Student: The target is an archaeal DsrE/DsrF-like family protein: MTNLLLVLSKDPYTTEIPNLVLDIGLNARTKKGSGVSLYLVEDGVTAARKSEFGNKLLDAKKKGIRILADDKAVQSRGLDGNLIPGVEIKEISALLDHIVEDNTKVAWF

The starting nanobody, numbered sequentially along its chain, is: QVQLVETGGGLVQPGGSLRLSCTASGFTFSSYSMHWVRQAPGKGLEWLSSISSSGGYTSYADSVKGRFTISRDNAKNTLYLQMNSLQPDDTAVYFCARDNGFFPDPPYDYWGQGTQVTVSS

This is the structural model for those sequences.
Amino acid sequence: MTNLLLVLSKDPYTTEIPNLVLDIGLNARTKKGSGVSLYLVEDGVTAARKSEFGNKLLDAKKKGIRILADDKAVQSRGLDGNLIPGVEIKEISALLDHIVEDNTKVAWF
Amino acid sequence: QVQLVETGGGLVQPGGSLRLSCTASGFTFSSYSMHWVRQAPGKGLEWLSSISSSGGYTSYADSVKGRFTISRDNAKNTLYLQMNSLQPDDTAVYFCARDNGFFPDPPYDYWGQGTQVTVSS
């Protein structure tokens, strides 16, 4: 079983890319049994606000997708305290250490 | 090899305080989020608190909010849990656990052996 890390940098309210990325993650999780994490960076952190799209992320989390967000992106957009529940904050500086040490496929959108 | 060693447990009276430590070796401690988890006698595991790799973000279970404080010192490779206002139902074995980085399964990939905390009069 391959772990899949989907990195999302795009805001869901101006482009359809976040919907496509979420579909990729859900299909990998439900049809392939892959471990899936969605890591929100840059404008992608707005996807995790309490909103209609945020509800899609809550549903994905119930299906076993891990939802992560970059600390600096959240802070710089004033989103502390305004995210859906269960979003974990991770620093992007740690990402390279984890990629090198683990067998994970990473896709950046 | 990854090692996590918890210390600081013991016997304390209700209302008392303890500070747990978890010393890490065998990995780049500053690159990992860390967690405290406990297991009371005859019960399952209960997540208590998490801290980001830099220490800038923390979260707590409702059962310990306001009483417990997680912290870390990356220069000393050490994770801490300050426990105040301890009650008898805080009696448990306390474990530190390393976050599985960015991956969903398992959520914690390495554990310490635990340290016993007993709260009784």

Every effect on binding discussed here is a prediction from computed structures, with nothing measured.

What does the first step, Pro106Leu in the binder's CDR3, do?

Tutor: Predicted binding is weaker, so the starting design remains the parent sequence. Pro106 has no stable target contact, yet with leucine the binder cannot be placed reliably. Proline's rigid ring may help shape the loop.

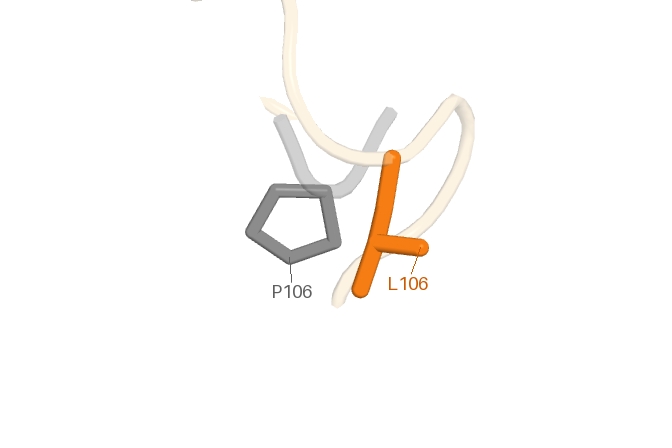
Pro106Leu, with the old side chain gray and the new one orange; target residues, blue in close-ups, are too distant to appear. Only one of the repeated predictions is pictured each time, with dashes for its possible hydrogen bonds; a bond that most other predictions lack is treated as absent in the text.

Student: What about Ser54Arg in CDR2 together with Phe103Arg in CDR3?

Tutor: The pair is superior by the score and is carried forward. Arg54 keeps the backbone hydrogen bond to target Glu91 and trades serine's side-chain bond for packing. Arg103 keeps the backbone bond to target Arg66 but loses phenylalanine's contacts with target Asn3 and Thr104. Neither substitution can be credited alone.

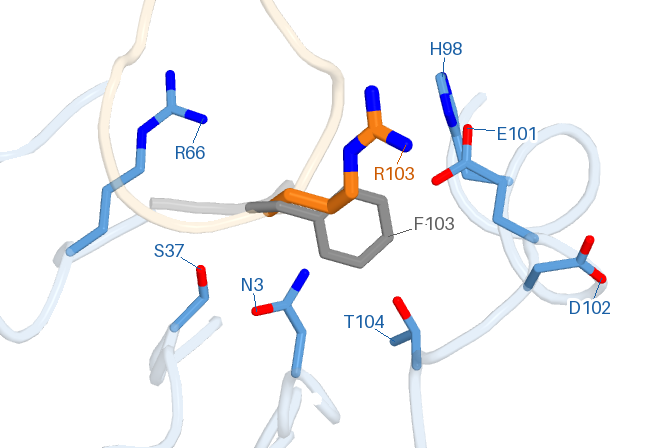
Phe103Arg, with target residues including Asn3, Arg66, Glu101 and Thr104.

Student: And Pro104Ser in CDR3?

Tutor: It is inferior by the score, so proline stays. Its ring rests against target Asn3, Gly35 and Val36. Serine instead hydrogen-bonds with Asn3 and Val36 and touches target Arg66, which apparently cannot replace proline's fit or stiffness.

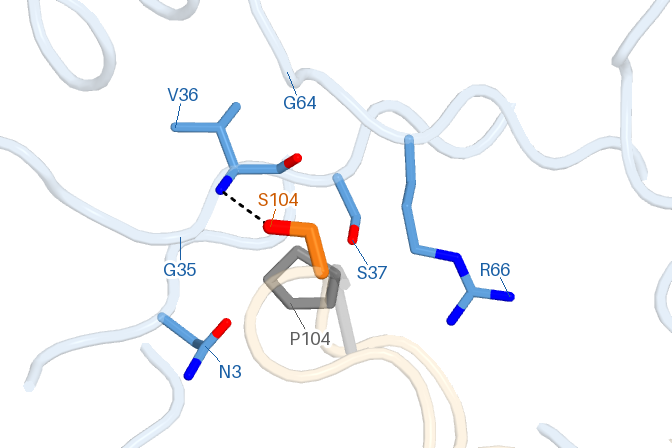
Pro104Ser near target Asn3, Gly35, Val36 and Arg66.

Student: How does Gly55Arg in CDR2 fare?

Tutor: Predicted binding is stronger, and Arg55 joins the parent sequence. Glycine only grazes target Glu91. Arginine packs against it, bonds to it through the backbone and forms a salt bridge with target Asp71. These gains seem to outweigh any repulsion from lying against the target's positive Lys72.

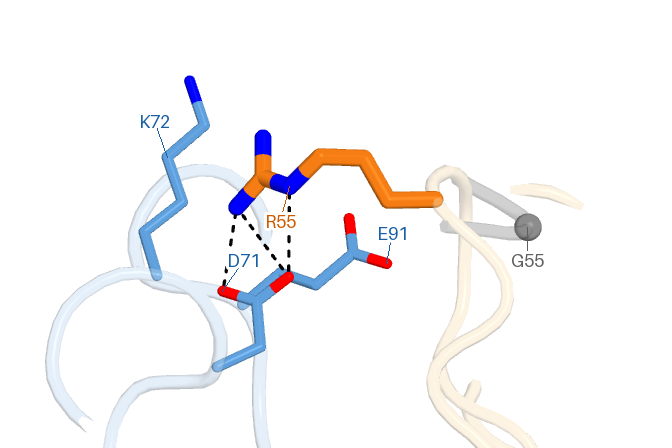
Gly55Arg with target Asp71, Lys72 and Glu91.

Student: What does Ser53Thr do in the same loop?

Tutor: The score is essentially unchanged, and Ser53 stays. Both residues carry a hydroxyl and make backbone and side-chain hydrogen bonds to target Glu91. An added backbone bond from binder Gly56 to Glu91 brings no evident benefit.

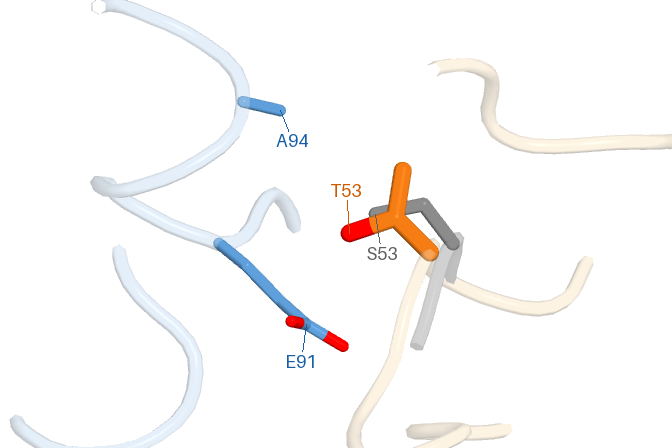
Ser53Thr beside target Glu91 and Ala94.

Student: And Arg103His in CDR3?

Tutor: This step weakens predicted binding, so Arg103 is retained. Histidine keeps the backbone bond to target Arg66 and adds a hydrogen bond to target Thr104, while binder Asn100 loses its bond to Arg66. That loss, or the reduced positive charge near target Glu101, may be responsible.

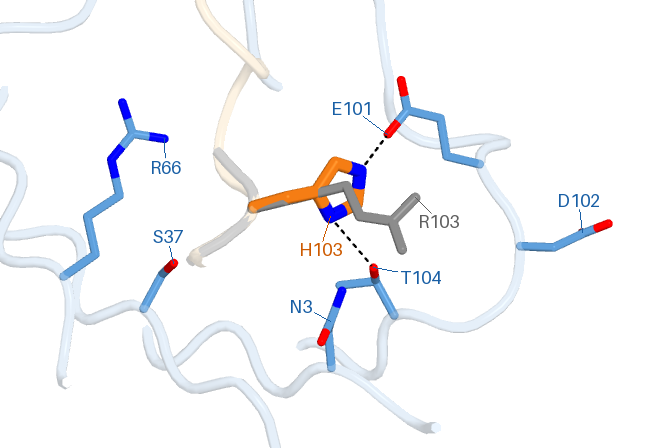
Arg103His near target Arg66, Glu101 and Thr104.

Student: What happens with its neighbor, Phe102Ile?

Tutor: Predicted binding is far weaker, and Phe102 stays. Its ring sits among target Leu5, Tyr39, Leu68, Lys90, Ala94, Leu95 and His98. Isoleucine preserves the backbone bond to target Ser37 but packs only against Leu95 and Thr104, suggesting that it underfills this largely hydrophobic pocket.

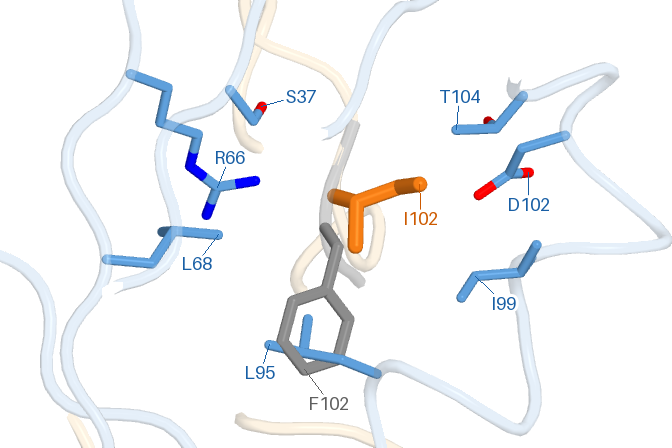
Phe102Ile with target Ser37, Leu68, Leu95 and Thr104.

Student: What about Asp105Tyr, also in CDR3?

Tutor: It is superior by the score and enters the parent sequence. Aspartate scarcely reaches target Gly64, whereas tyrosine lies across target Gly64, Ile65 and Arg66, probably supplying useful packing surface. Binder Arg103 also gains a backbone bond to target Ser37, while binder Gly101 loses one to Arg66.

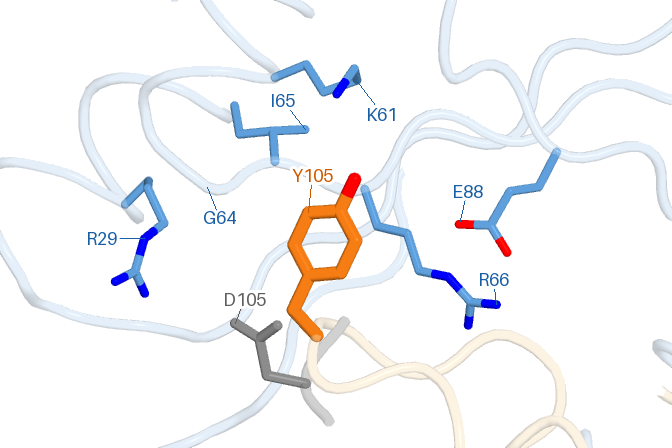
Asp105Tyr near target Gly64, Ile65 and Arg66.

Student: And Tyr105Gln at that position?

Tutor: Predicted binding weakens, so tyrosine is kept. Glutamine finds no lasting target contact, and both of those backbone bond changes reverse. With aspartate also inferior, this patch appears to prefer a broad ring to a smaller polar group.

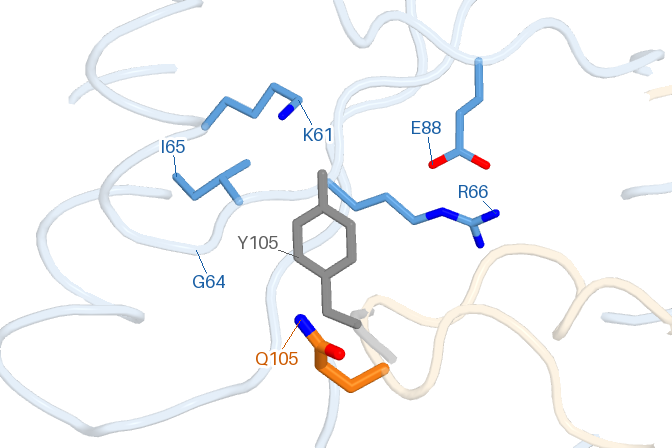
Tyr105Gln near target Gly64, Ile65 and Arg66.

Student: What if Pro104Tyr accompanies Tyr105Gln?

Tutor: The combination is inferior by the score and is dropped. Tyr104 contacts target Met1, Gly35 and Val36 and makes backbone bonds to target Asn3 and Ser37, but Gln105 again has no steady partner. Since Tyr105Gln is unfavorable alone, the effect of Tyr104 is unresolved.

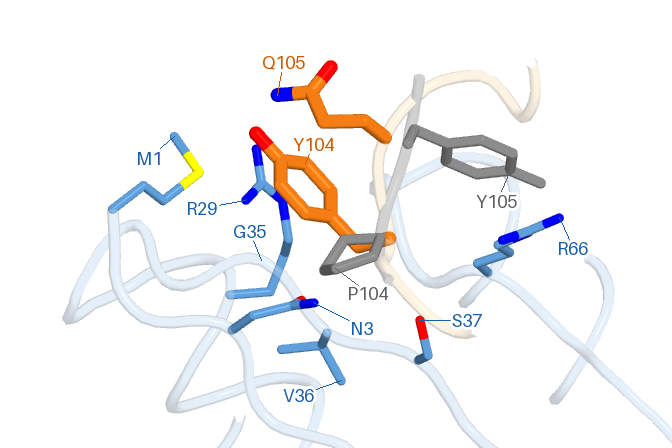
Pro104Tyr and Tyr105Gln with target Met1, Asn3, Gly35, Val36, Ser37 and Arg66.

Student: How does Ser53Lys in CDR2 compare?

Tutor: It is far inferior by the score, so Ser53 remains. Serine bonds to target Glu91 through backbone and side chain, while the lysine variant has no dependable binding pose. Given that threonine is tolerated, this site probably needs a small hydroxyl-bearing residue more than an opposite charge.

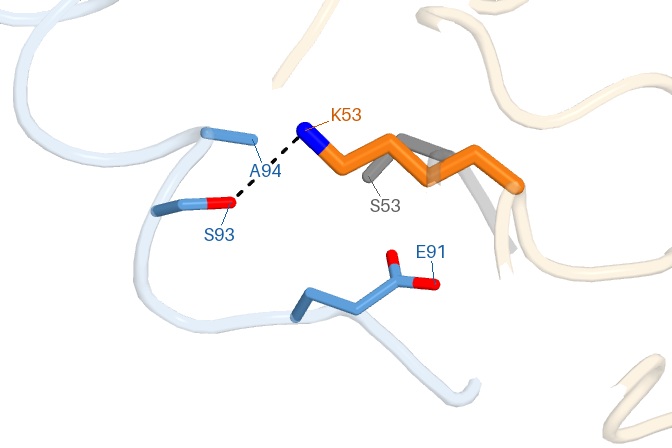
Ser53Lys with target Glu91, Ser93 and Ala94.

Student: And Arg54Lys beside it?

Tutor: Predicted binding is about the same, and Arg54 stays. In the current parent sequence, arginine forms a salt bridge with target Asp97 and a hydrogen bond with target Ser93. Lysine loses the latter but keeps the bridge and the backbone bond to target Glu91, so either positive residue seems adequate.

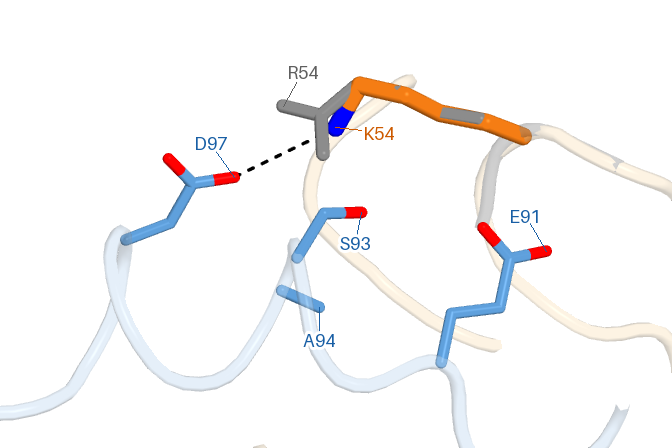
Arg54Lys near target Glu91, Ser93 and Asp97.

Student: What does Asn100Thr in CDR3 do?

Tutor: It gives weaker predicted binding, leaving Asn100 in place. Both residues hydrogen-bond to target Arg66, so the contacts do not explain the difference.

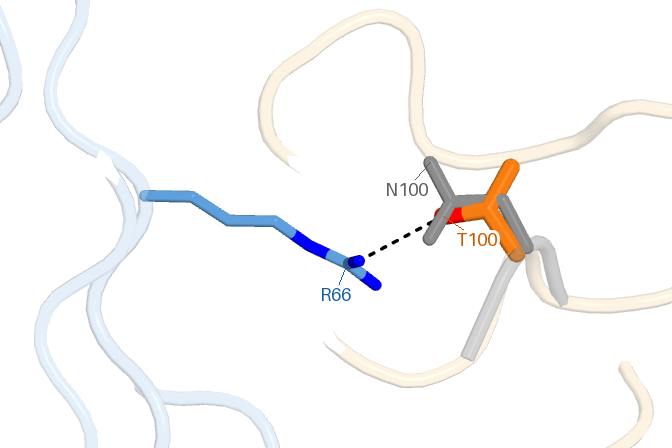
Asn100Thr beside target Arg66.

Student: And Tyr32Gln in CDR1?

Tutor: By the score it is inferior, and Tyr32 is retained. Tyrosine packs against target His98, which glutamine only brushes. Losing contact between the two rings is the likely cost.

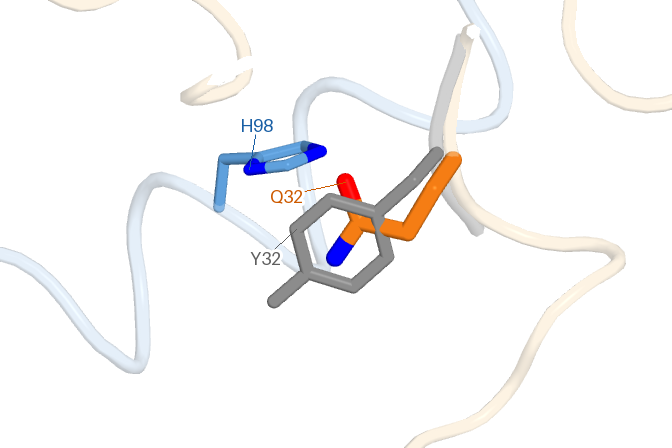
Tyr32Gln beside target His98.

Student: What happens with Arg55Gly in CDR2?

Tutor: Predicted binding becomes much weaker, so Arg55 stays. Glycine gives up the salt bridge to target Asp71, the packing against Lys72 and nearly all contact with Glu91. Binder Ser53 also loses its backbone bond to Glu91, and binder Tyr57 its packing against target Gln75, suggesting that arginine helps seat the whole loop.

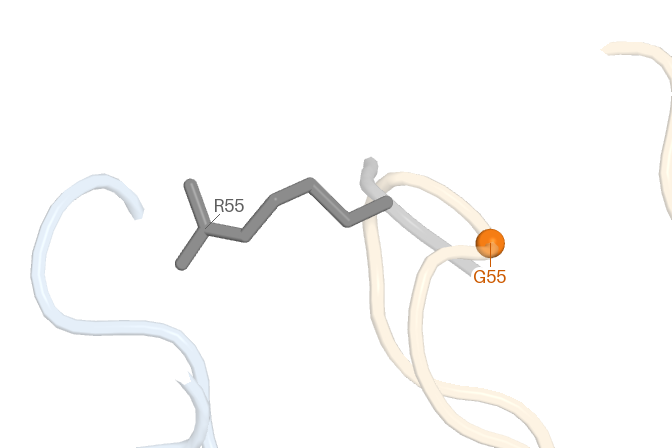
Arg55Gly, with the old binder overlaid on the new pose and no target residue near enough to draw.

Student: How about Ser31Lys in CDR1?

Tutor: The score is about level, and the parent sequence keeps serine. Lysine retains the packing against target Asp97 and the backbone bond to target His98. It loses the hydrogen bond to Asp97 and, despite the opposite charges, forms no salt bridge.

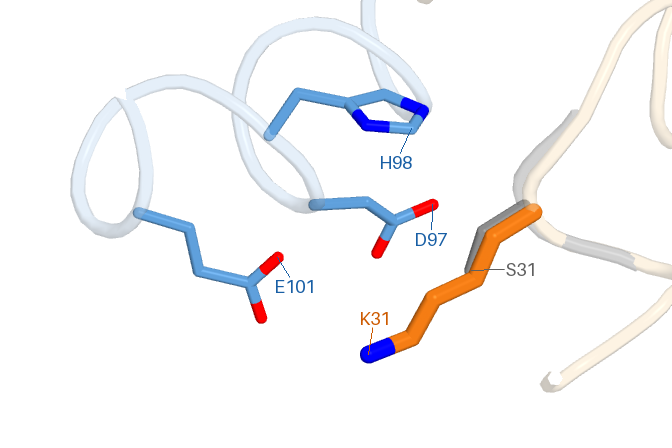
Ser31Lys with target Asp97, His98 and Glu101.

Student: What does Phe102Leu in CDR3 give?

Tutor: Far weaker predicted binding, so phenylalanine remains. Leucine still reaches target Leu5, Tyr39, Leu68 and Leu95 but misses Lys90, Ala94 and His98. Binder Ser31 also loses its contacts with target Asp97 and His98. Hydrophobicity alone seems insufficient here.

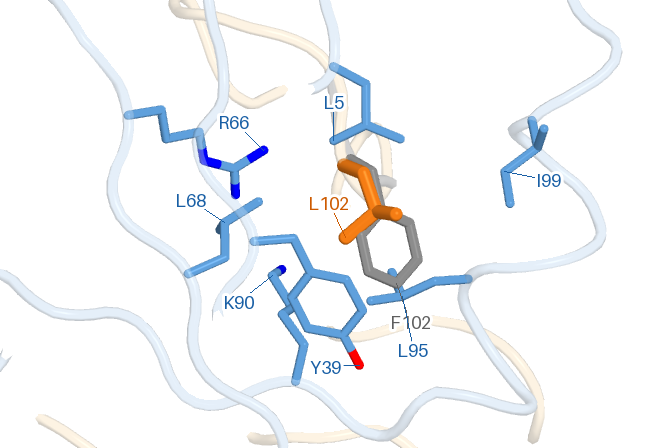
Phe102Leu among target Leu5, Tyr39, Leu68, Lys90 and Leu95.

Student: And Phe102Ile, now that the parent sequence carries Tyr105?

Tutor: It is again far inferior by the score and is discarded. This time isoleucine packs against target Tyr39, Leu68, Ala94, Leu95 and His98, missing Leu5 and Lys90. Both aliphatic replacements keep the backbone bond to target Ser37, which points to phenylalanine's larger, flat ring as the important feature.

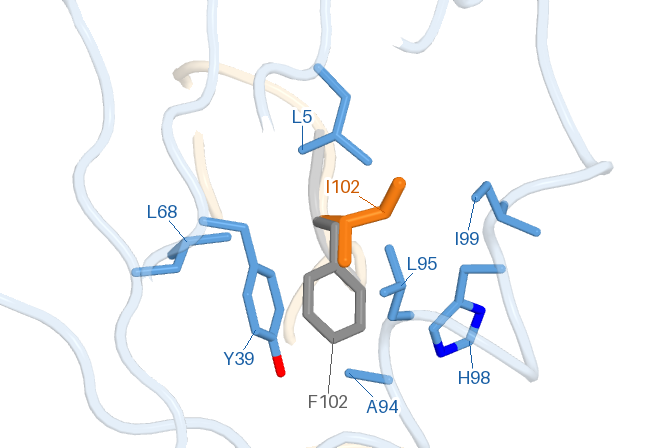
Phe102Ile among target Leu5, Tyr39, Leu68, Ala94, Leu95 and His98.

Student: Which design is best overall?

Tutor: The one carrying Ser54Arg, Gly55Arg, Phe103Arg and Asp105Tyr. Its predicted binding is far stronger than the starting design's, and its interface is modeled with confidence: QVQLVETGGGLVQPGGSLRLSCTASGFTFSSYSMHWVRQAPGKGLEWLSSISSRRGYTSYADSVKGRFTISRDNAKNTLYLQMNSLQPDDTAVYFCARDNGFRPYPPYDYWGQGTQVTVSS

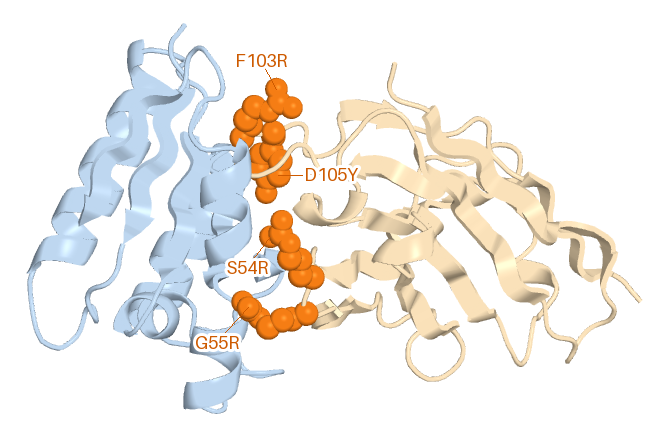
The final complex, with the target pale blue, the binder pale orange and side chains that differ from the start as orange spheres.

Student: What does this target want from a binder?

Tutor: In CDR3, the predictions favor phenylalanine at 102 filling the hydrophobic pocket, asparagine at 100, proline at 104 and tyrosine at 105 covering target Gly64 to Arg66. Arginine is preferred to histidine at 103, and in the final design it forms a salt bridge with target Glu101.

In CDR2, they favor a small hydroxyl at 53 for target Glu91, a positive residue at 54 for target Asp97 and arginine at 55 for target Asp71. In CDR1, they favor tyrosine at 32 against target His98. Binder Tyr57 packs broadly and binder Asp99 pairs with target Arg66 and Lys90, though neither is varied.

The largest predicted penalties come from leucine or isoleucine at 102, lysine at 53 and glycine at 55. The predictions also argue against glutamine at 32 or 105, serine at 104 and leucine at 106, even though the proline there makes no stable target contact.